# Shaping a minibinder against a DUF1572 protein

A lone tryptophan sits among leucines and charged side chains in a helical site on our target, a DUF1572 domain-containing protein.

Target sequence: MSSSQFAAEYIRVVKARFLDMKKTAERAFDQIDDEMIGWSPNEESNSIGIIVKHMSGNMVSRWTDFFHSDGEKPNRDRDDEFEGTITTREELDARWNRGWTVFLNALDGIGEDDLLRPVYIRGEAHTVMEAIERQMYHYSYHVGQIVYAAKQVQKSWTTLTIPKRKK

Starting minibinder, 89 residues: MFTLRDLLDEMDDDEKAQFLLQNPEYLGDIDLDAEFDPNDPNFKQNVFDYLNDKAEKIGDDRKARRAAAQLISLAQDFFYEDDDFRRRQ

In silico complex, binder last:
Amino acid sequence: MSSSQFAAEYIRVVKARFLDMKKTAERAFDQIDDEMIGWSPNEESNSIGIIVKHMSGNMVSRWTDFFHSDGEKPNRDRDDEFEGTITTREELDARWNRGWTVFLNALDGIGEDDLLRPVYIRGEAHTVMEAIERQMYHYSYHVGQIVYAAKQVQKSWTTLTIPKRKK
Amino acid sequence: MFTLRDLLDEMDDDEKAQFLLQNPEYLGDIDLDAEFDPNDPNFKQNVFDYLNDKAEKIGDDRKARRAAAQLISLAQDFFYEDDDFRRRQ
């Protein structure tokens, strides 16, 4: 058993999982109207628009120049990620696609010999494998939030427009 | 040479890809027949650079912006889908 075969399988599996969650989130976007992009159930919860801004900012920060710069870029604007709102599907898609373009390009450049190489996030050393798994956890968490929020909006919308069944 | 039309043709089960093939006027200045050399070491990069440049130049046309964004997402799916898994079975 070569460690190279194991590394190749690992890389294949994580790429497949990331693409699956991308498609899952996009199907959720297709289920909401523009006016619901900014919706949240309460003050403590982020809207789908905020989550997408955060994911995109994170992707650009972590994955731009992945091997040669810190994963927390000095020009990252965290305030923008959590302030304001995205109001149209076109804005949502543009922000979403920008993050994924950067991220998928970086993943494509990670080879079998790279998994134990050091990278740094806010000055803390990670192996490439650790950096990948850090973002697997983070992005899947947010895709779960997106799907859940989209279903809440649909239920509220559907309930308001469908007559209640008589008892 | 490889074109975005080839990309969409390869995605024959994708409803969004087939919509764009049938309605290319929604893509504004994006030319589905623009040619990319698949042997260029920067092949994928050249495709995304083209798409992003064209998408940034779309003005207030919301339909064109939506269509361009869909095409970018489909290109992401196409270039990064793992076909090797299916071949190994």

All structures and outcomes here come from computation, and none has been measured. Each variant is made from, and compared with, the best design so far, called the parent. Mutations are always in the binder.

## A69S and D82Y

Q: A69, in helix 4, touches target D93 and hydrogen-bonds through its backbone to target N97. Loop residue D82 forms a salt bridge with target R12. What do serine and tyrosine do here?

A: Predicted affinity falls sharply, and no reliable pose emerges. Tyrosine cannot keep the salt bridge, which may contribute.

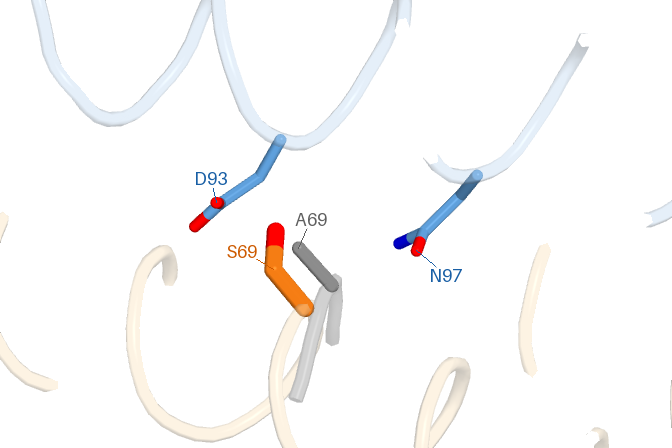
A69S beside target D93 and N97, with the old side chain gray, the new one orange and target residues blue. Only one of the repeated predictions is pictured each time, with dashes for its possible hydrogen bonds; some don't hold up in repeat predictions, and the text doesn't count them.

## A69I, Q76S, Y80M and D82E

Q: Q76, in helix 4, hydrogen-bonds to target K22, T101 and the N97 backbone. One turn along, Y80 rests on target L19, L104 and D108. What if both change, together with A69 and D82?

A: The variant scores far below the parent, with no dependable placement. Serine is probably too short for glutamine's hydrogen bonds, though any of these mutations could be responsible.

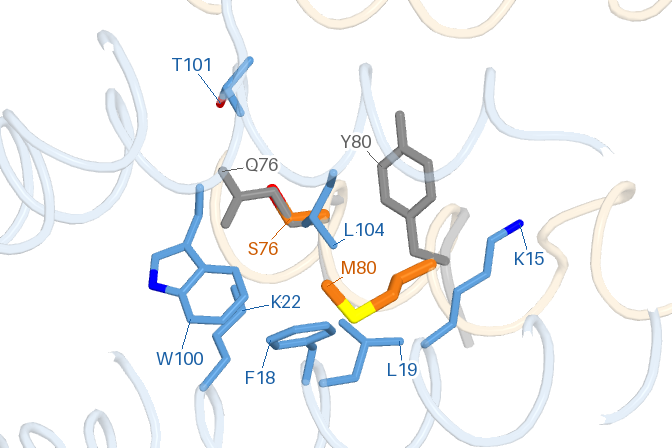
Q76S and Y80M overlaid on the parent's pose, near target K22, T101 and L104.

## Q76E and D82Y

Q: Q76E puts an acid by target K22, while D82Y removes one from target R12. How does that trade fare?

A: It is predicted to bind much worse, and its pose is uncertain. Glutamate keeps glutamine's shape but cannot donate a hydrogen bond to the target backbone, a possible cost.

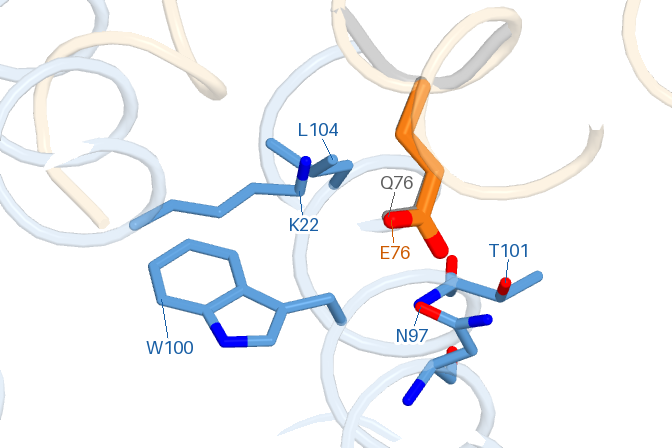
Q76E overlaid on the parent's pose, near target K22, N97 and T101.

## R62S, Q76E and F85L

Q: R62, in helix 4, pairs with target D34 and E90, and F85, in helix 5, leans on target R12. What if both shrink alongside Q76E?

A: Predicted affinity decreases steeply, leaving no trustworthy complex. Losing a positive charge beside target acids could compound the change at Q76.

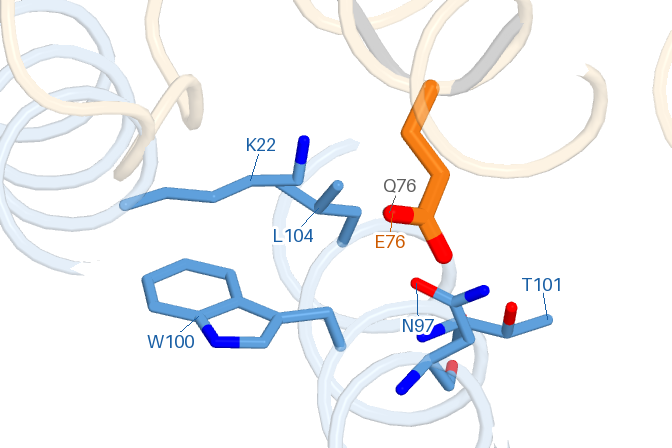
Q76E superimposed on the parent's pose, with target K22, N97, W100, T101 and L104.

## R62P, S73A and Q76Y

Q: S73 hydrogen-bonds to target K22 and E26. What follows when it loses its hydroxyl, and its helix 4 companions R62 and Q76 become proline and tyrosine?

A: Binding is much less likely, by the model, which finds no firm pose. Proline may strain the helix, and tyrosine may fit glutamine's polar surroundings poorly.

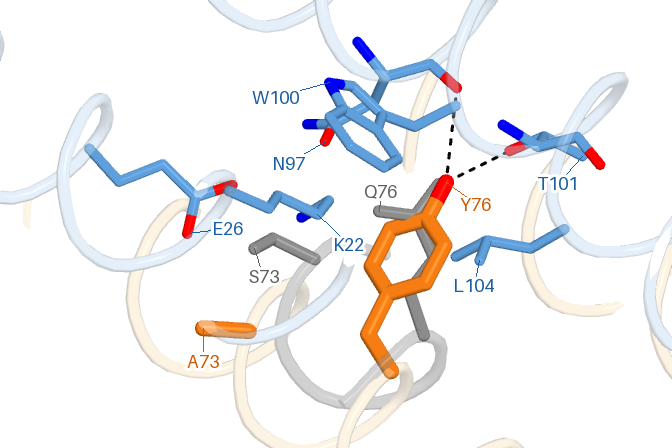
Q76Y and S73A near target K22, E26, N97 and T101.

## R66T and R88D

Q: R66, in helix 4, pairs with target D93 but lies against target R89. R88, in helix 5, is near target R12. What comes of replacing both arginines?

A: The variant scores well below the parent and cannot be placed with confidence. Perhaps the lost salt bridge outweighs any relief from repulsion.

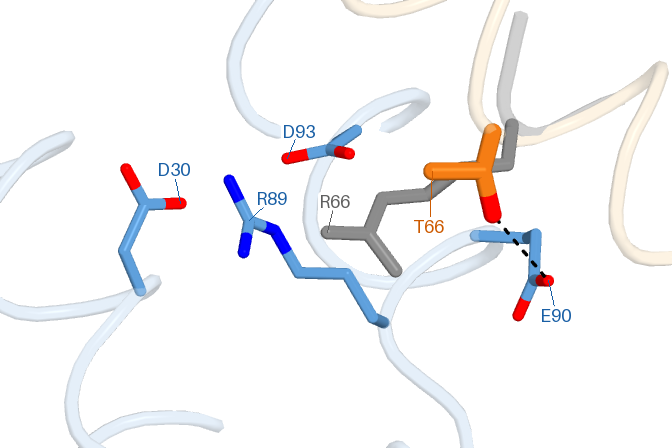
R66T among target D30, R89, E90 and D93.

## R66I and Y80N

Q: Suppose R66, by target D93, turns hydrophobic, while Y80, on the target leucines, turns small and polar?

A: Predicted affinity drops a long way, and the pose is unresolved. Isoleucine cannot pair with an acid, and asparagine would cover the leucines poorly. Either could matter.

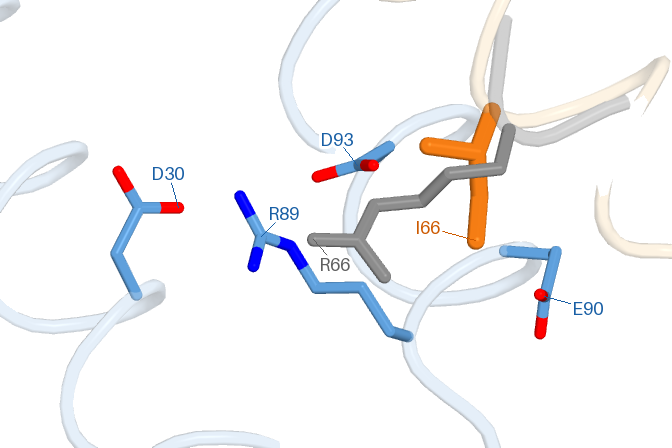
R66I overlaid on the parent's pose, among target D30, R89, E90 and D93.

## F19E and R65K

Q: F19, in helix 2, has no lasting target contact. R65, in helix 4, lies against target E90. What do glutamate and lysine bring?

A: Far worse predicted binding, with no convincing pose. The contacts do not explain it, since lysine preserves the charge.

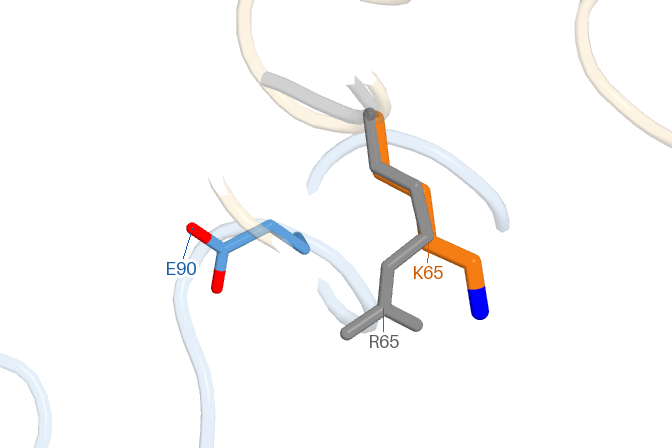
R65K overlaid on the parent's pose, beside target E90.

## A69T, Q76D and D82E

Q: A69, by target D93, gains a branch. Q76, by target K22, becomes a short acid, and D82, by target R12, a longer one. What is the result?

A: It scores far below the parent, without a settled pose. Like the other Q76 replacements, aspartate lacks the amide, which suggests that group matters, although none is tested alone.

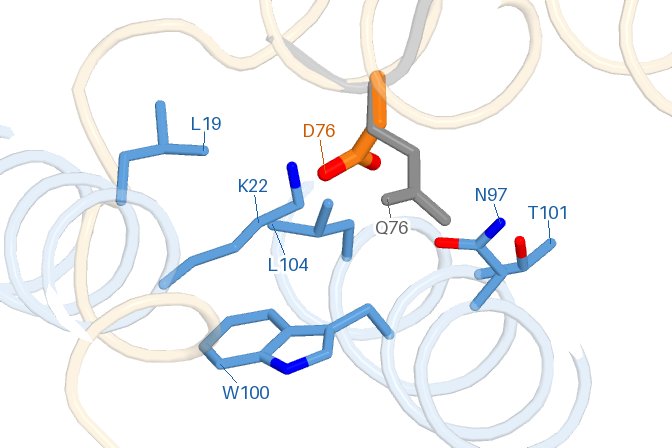
Q76D overlaid on the parent's pose, near target K22, N97 and T101.

## D49N and N52F

Q: In helix 3, D49 has no regular target partner and N52 only grazes target T101. What happens with asparagine and phenylalanine?

A: Predicted affinity rises, and this variant becomes the parent. F52 lies across target N97, R98 and T101, and binder F48 now reaches T101, although Y80 leaves target L19. N49 makes no steady contact, so the ring's added packing is the likelier cause, but it is not isolated.

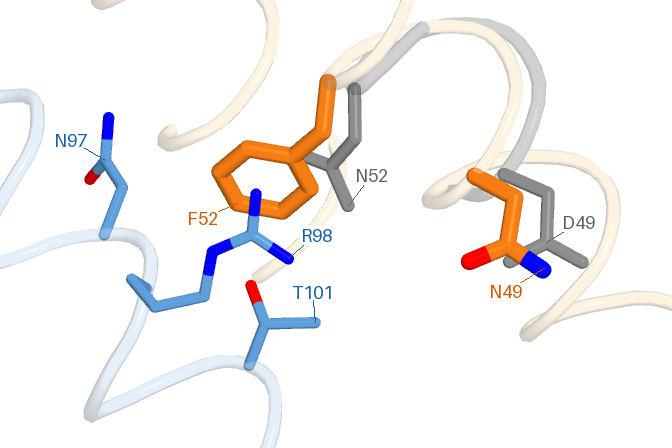
N52F and D49N, with target N97, R98 and T101.

## R62K, R65K and A69S

Q: R62 pairs with target D34 and E90, R65 touches E90, and A69 meets target D93 and N97. How does helix 4 take two lysines and a serine?

A: The variant is predicted to bind better, and these mutations are carried forward too. Both lysines rest on E90, without R62's salt bridges, and S69 keeps the backbone bond to N97. Binder R66 moves away from target R89, while binder D77, Y80 and F85 gain target K23, N105 and L19, respectively. The benefit may come from this reseating. A69S and R65K both appeared in poorer variants, so context evidently matters.

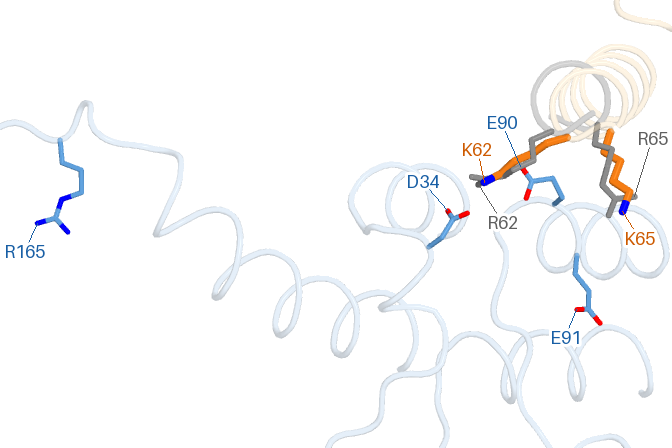
R62K and R65K near target D34 and E90.

## Q22D and F48M

Q: Binder Q22, in helix 2, has no stable target contact, while F48 sits on target T101. What about aspartate and methionine?

A: Predicted affinity decreases greatly, and no clear pose remains. Flexible methionine may be a poor substitute for the flat ring.

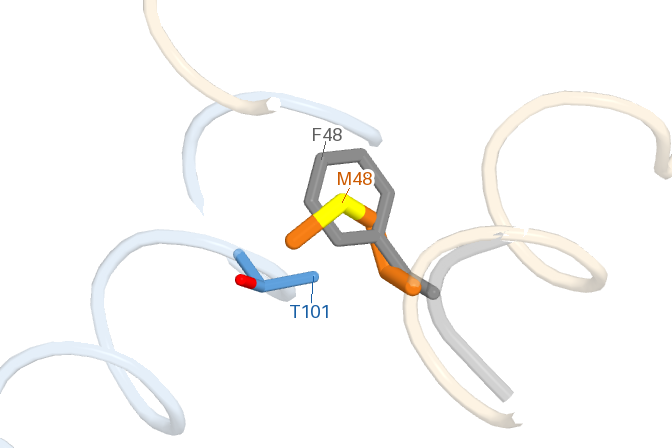
F48M beside target T101.

## D12E, F48M and F85W

Q: Binder loop residue D12 has no steady target partner, F48 touches target T101, and F85 now covers target L19, D20 and K23. What if all three change?

A: The variant is far less likely to bind, by the model. M48 hardly reaches T101, W85 loses the patch, and D77's salt bridge to target K23 disappears. Tryptophan may be too bulky, though F48M shares the suspicion.

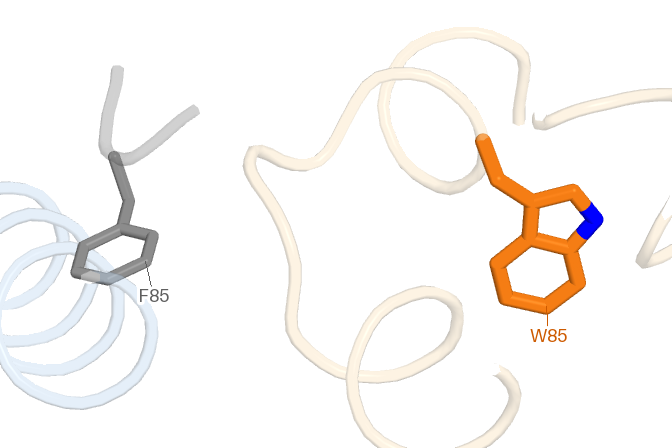
F85W with the parent laid onto the new pose and no target residue close enough to draw.

## D12E, F19E, K54H and Q70K

Q: These binder positions lie in a loop and helices 2, 3 and 4, and none holds a target contact. What does changing them do?

A: Predicted affinity increases, giving a new parent. The new side chains form no steady contacts, and binder K16 merely approaches the like charge of target K23, so the interface offers no explanation. F19E, earlier part of a poorer variant, is tolerated here.

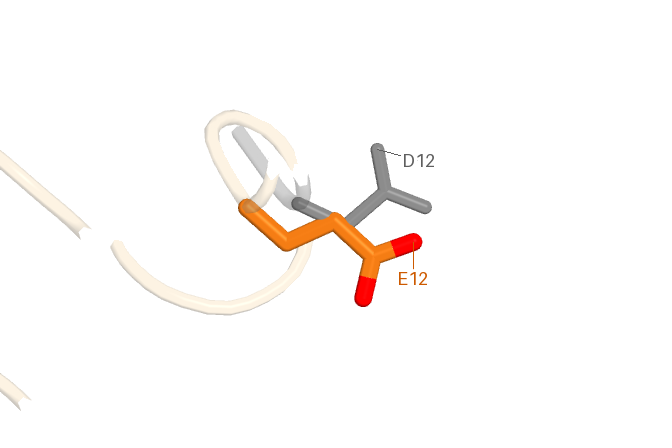
D12E, with no target residue near enough to show.

## D9K, K57Q, D82N and D84S

Q: In this parent, D9 (helix 1), K57 (helix 3), D82 (loop) and D84 (helix 5) all lack persistent target contacts. What if their charges are reversed or removed?

A: The variant scores far below the parent. S84 brushes target R12 and A16, and S73 hydrogen-bonds to target K22 and E26, but D77 loses target K23 and F85 loses target L19. Removing acids may weaken attraction to this basic end of the site.

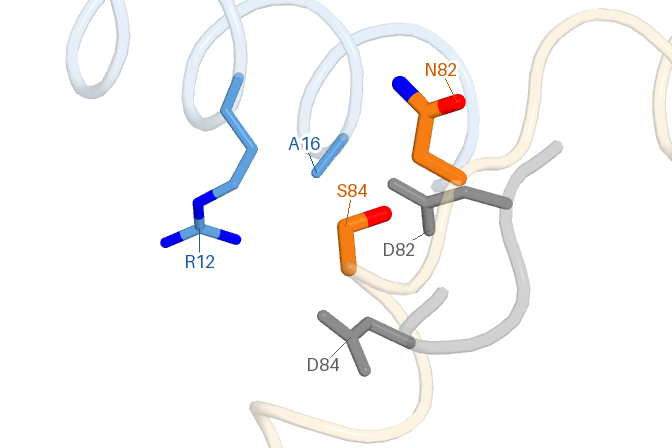
D84S and D82N near target R12 and A16.

## What this target wants

The best design carries D12E, F19E, D49N, N52F, K54H, R62K, R65K, A69S and Q70K. It scores far above the start, with a confidently modelled interface.

Final sequence: MFTLRDLLDEMEDDEKAQELLQNPEYLGDIDLDAEFDPNDPNFKQNVFNYLFDHAEKIGDDKKAKRAASKLISLAQDFFYEDDDFRRRQ

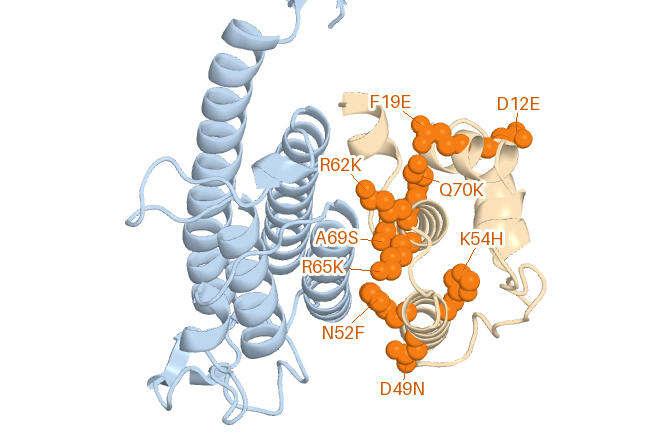
The final complex, with the target pale blue, the binder pale orange and changed side chains as orange spheres.

The predictions favor a helix 4 whose chemistry follows the target's. Positive K62, K65 and R66 face target E90, with R66 also pairing with D34. In the middle, small S69 and hydrophobic I72 meet target N97, and the Q76 amide bonds to target K22, T101 and the N97 backbone. Farther along, acidic D77 and loop residue E81 pair with target K23.

Aromatic rings supply much of the packing: F48 and F52 around target T101, Y80 on target L104, N105 and D108, and F85 on target A16, L19, D20 and K23. Binder K44 adds a salt bridge to target D108.

The predictions discourage replacing Q76, removing the positive charge at 62 or 66, exchanging the rings at 48, 80 or 85, and stripping acids around 82 and 84. Each warning rests on combined mutations, so the share of any one position remains uncertain.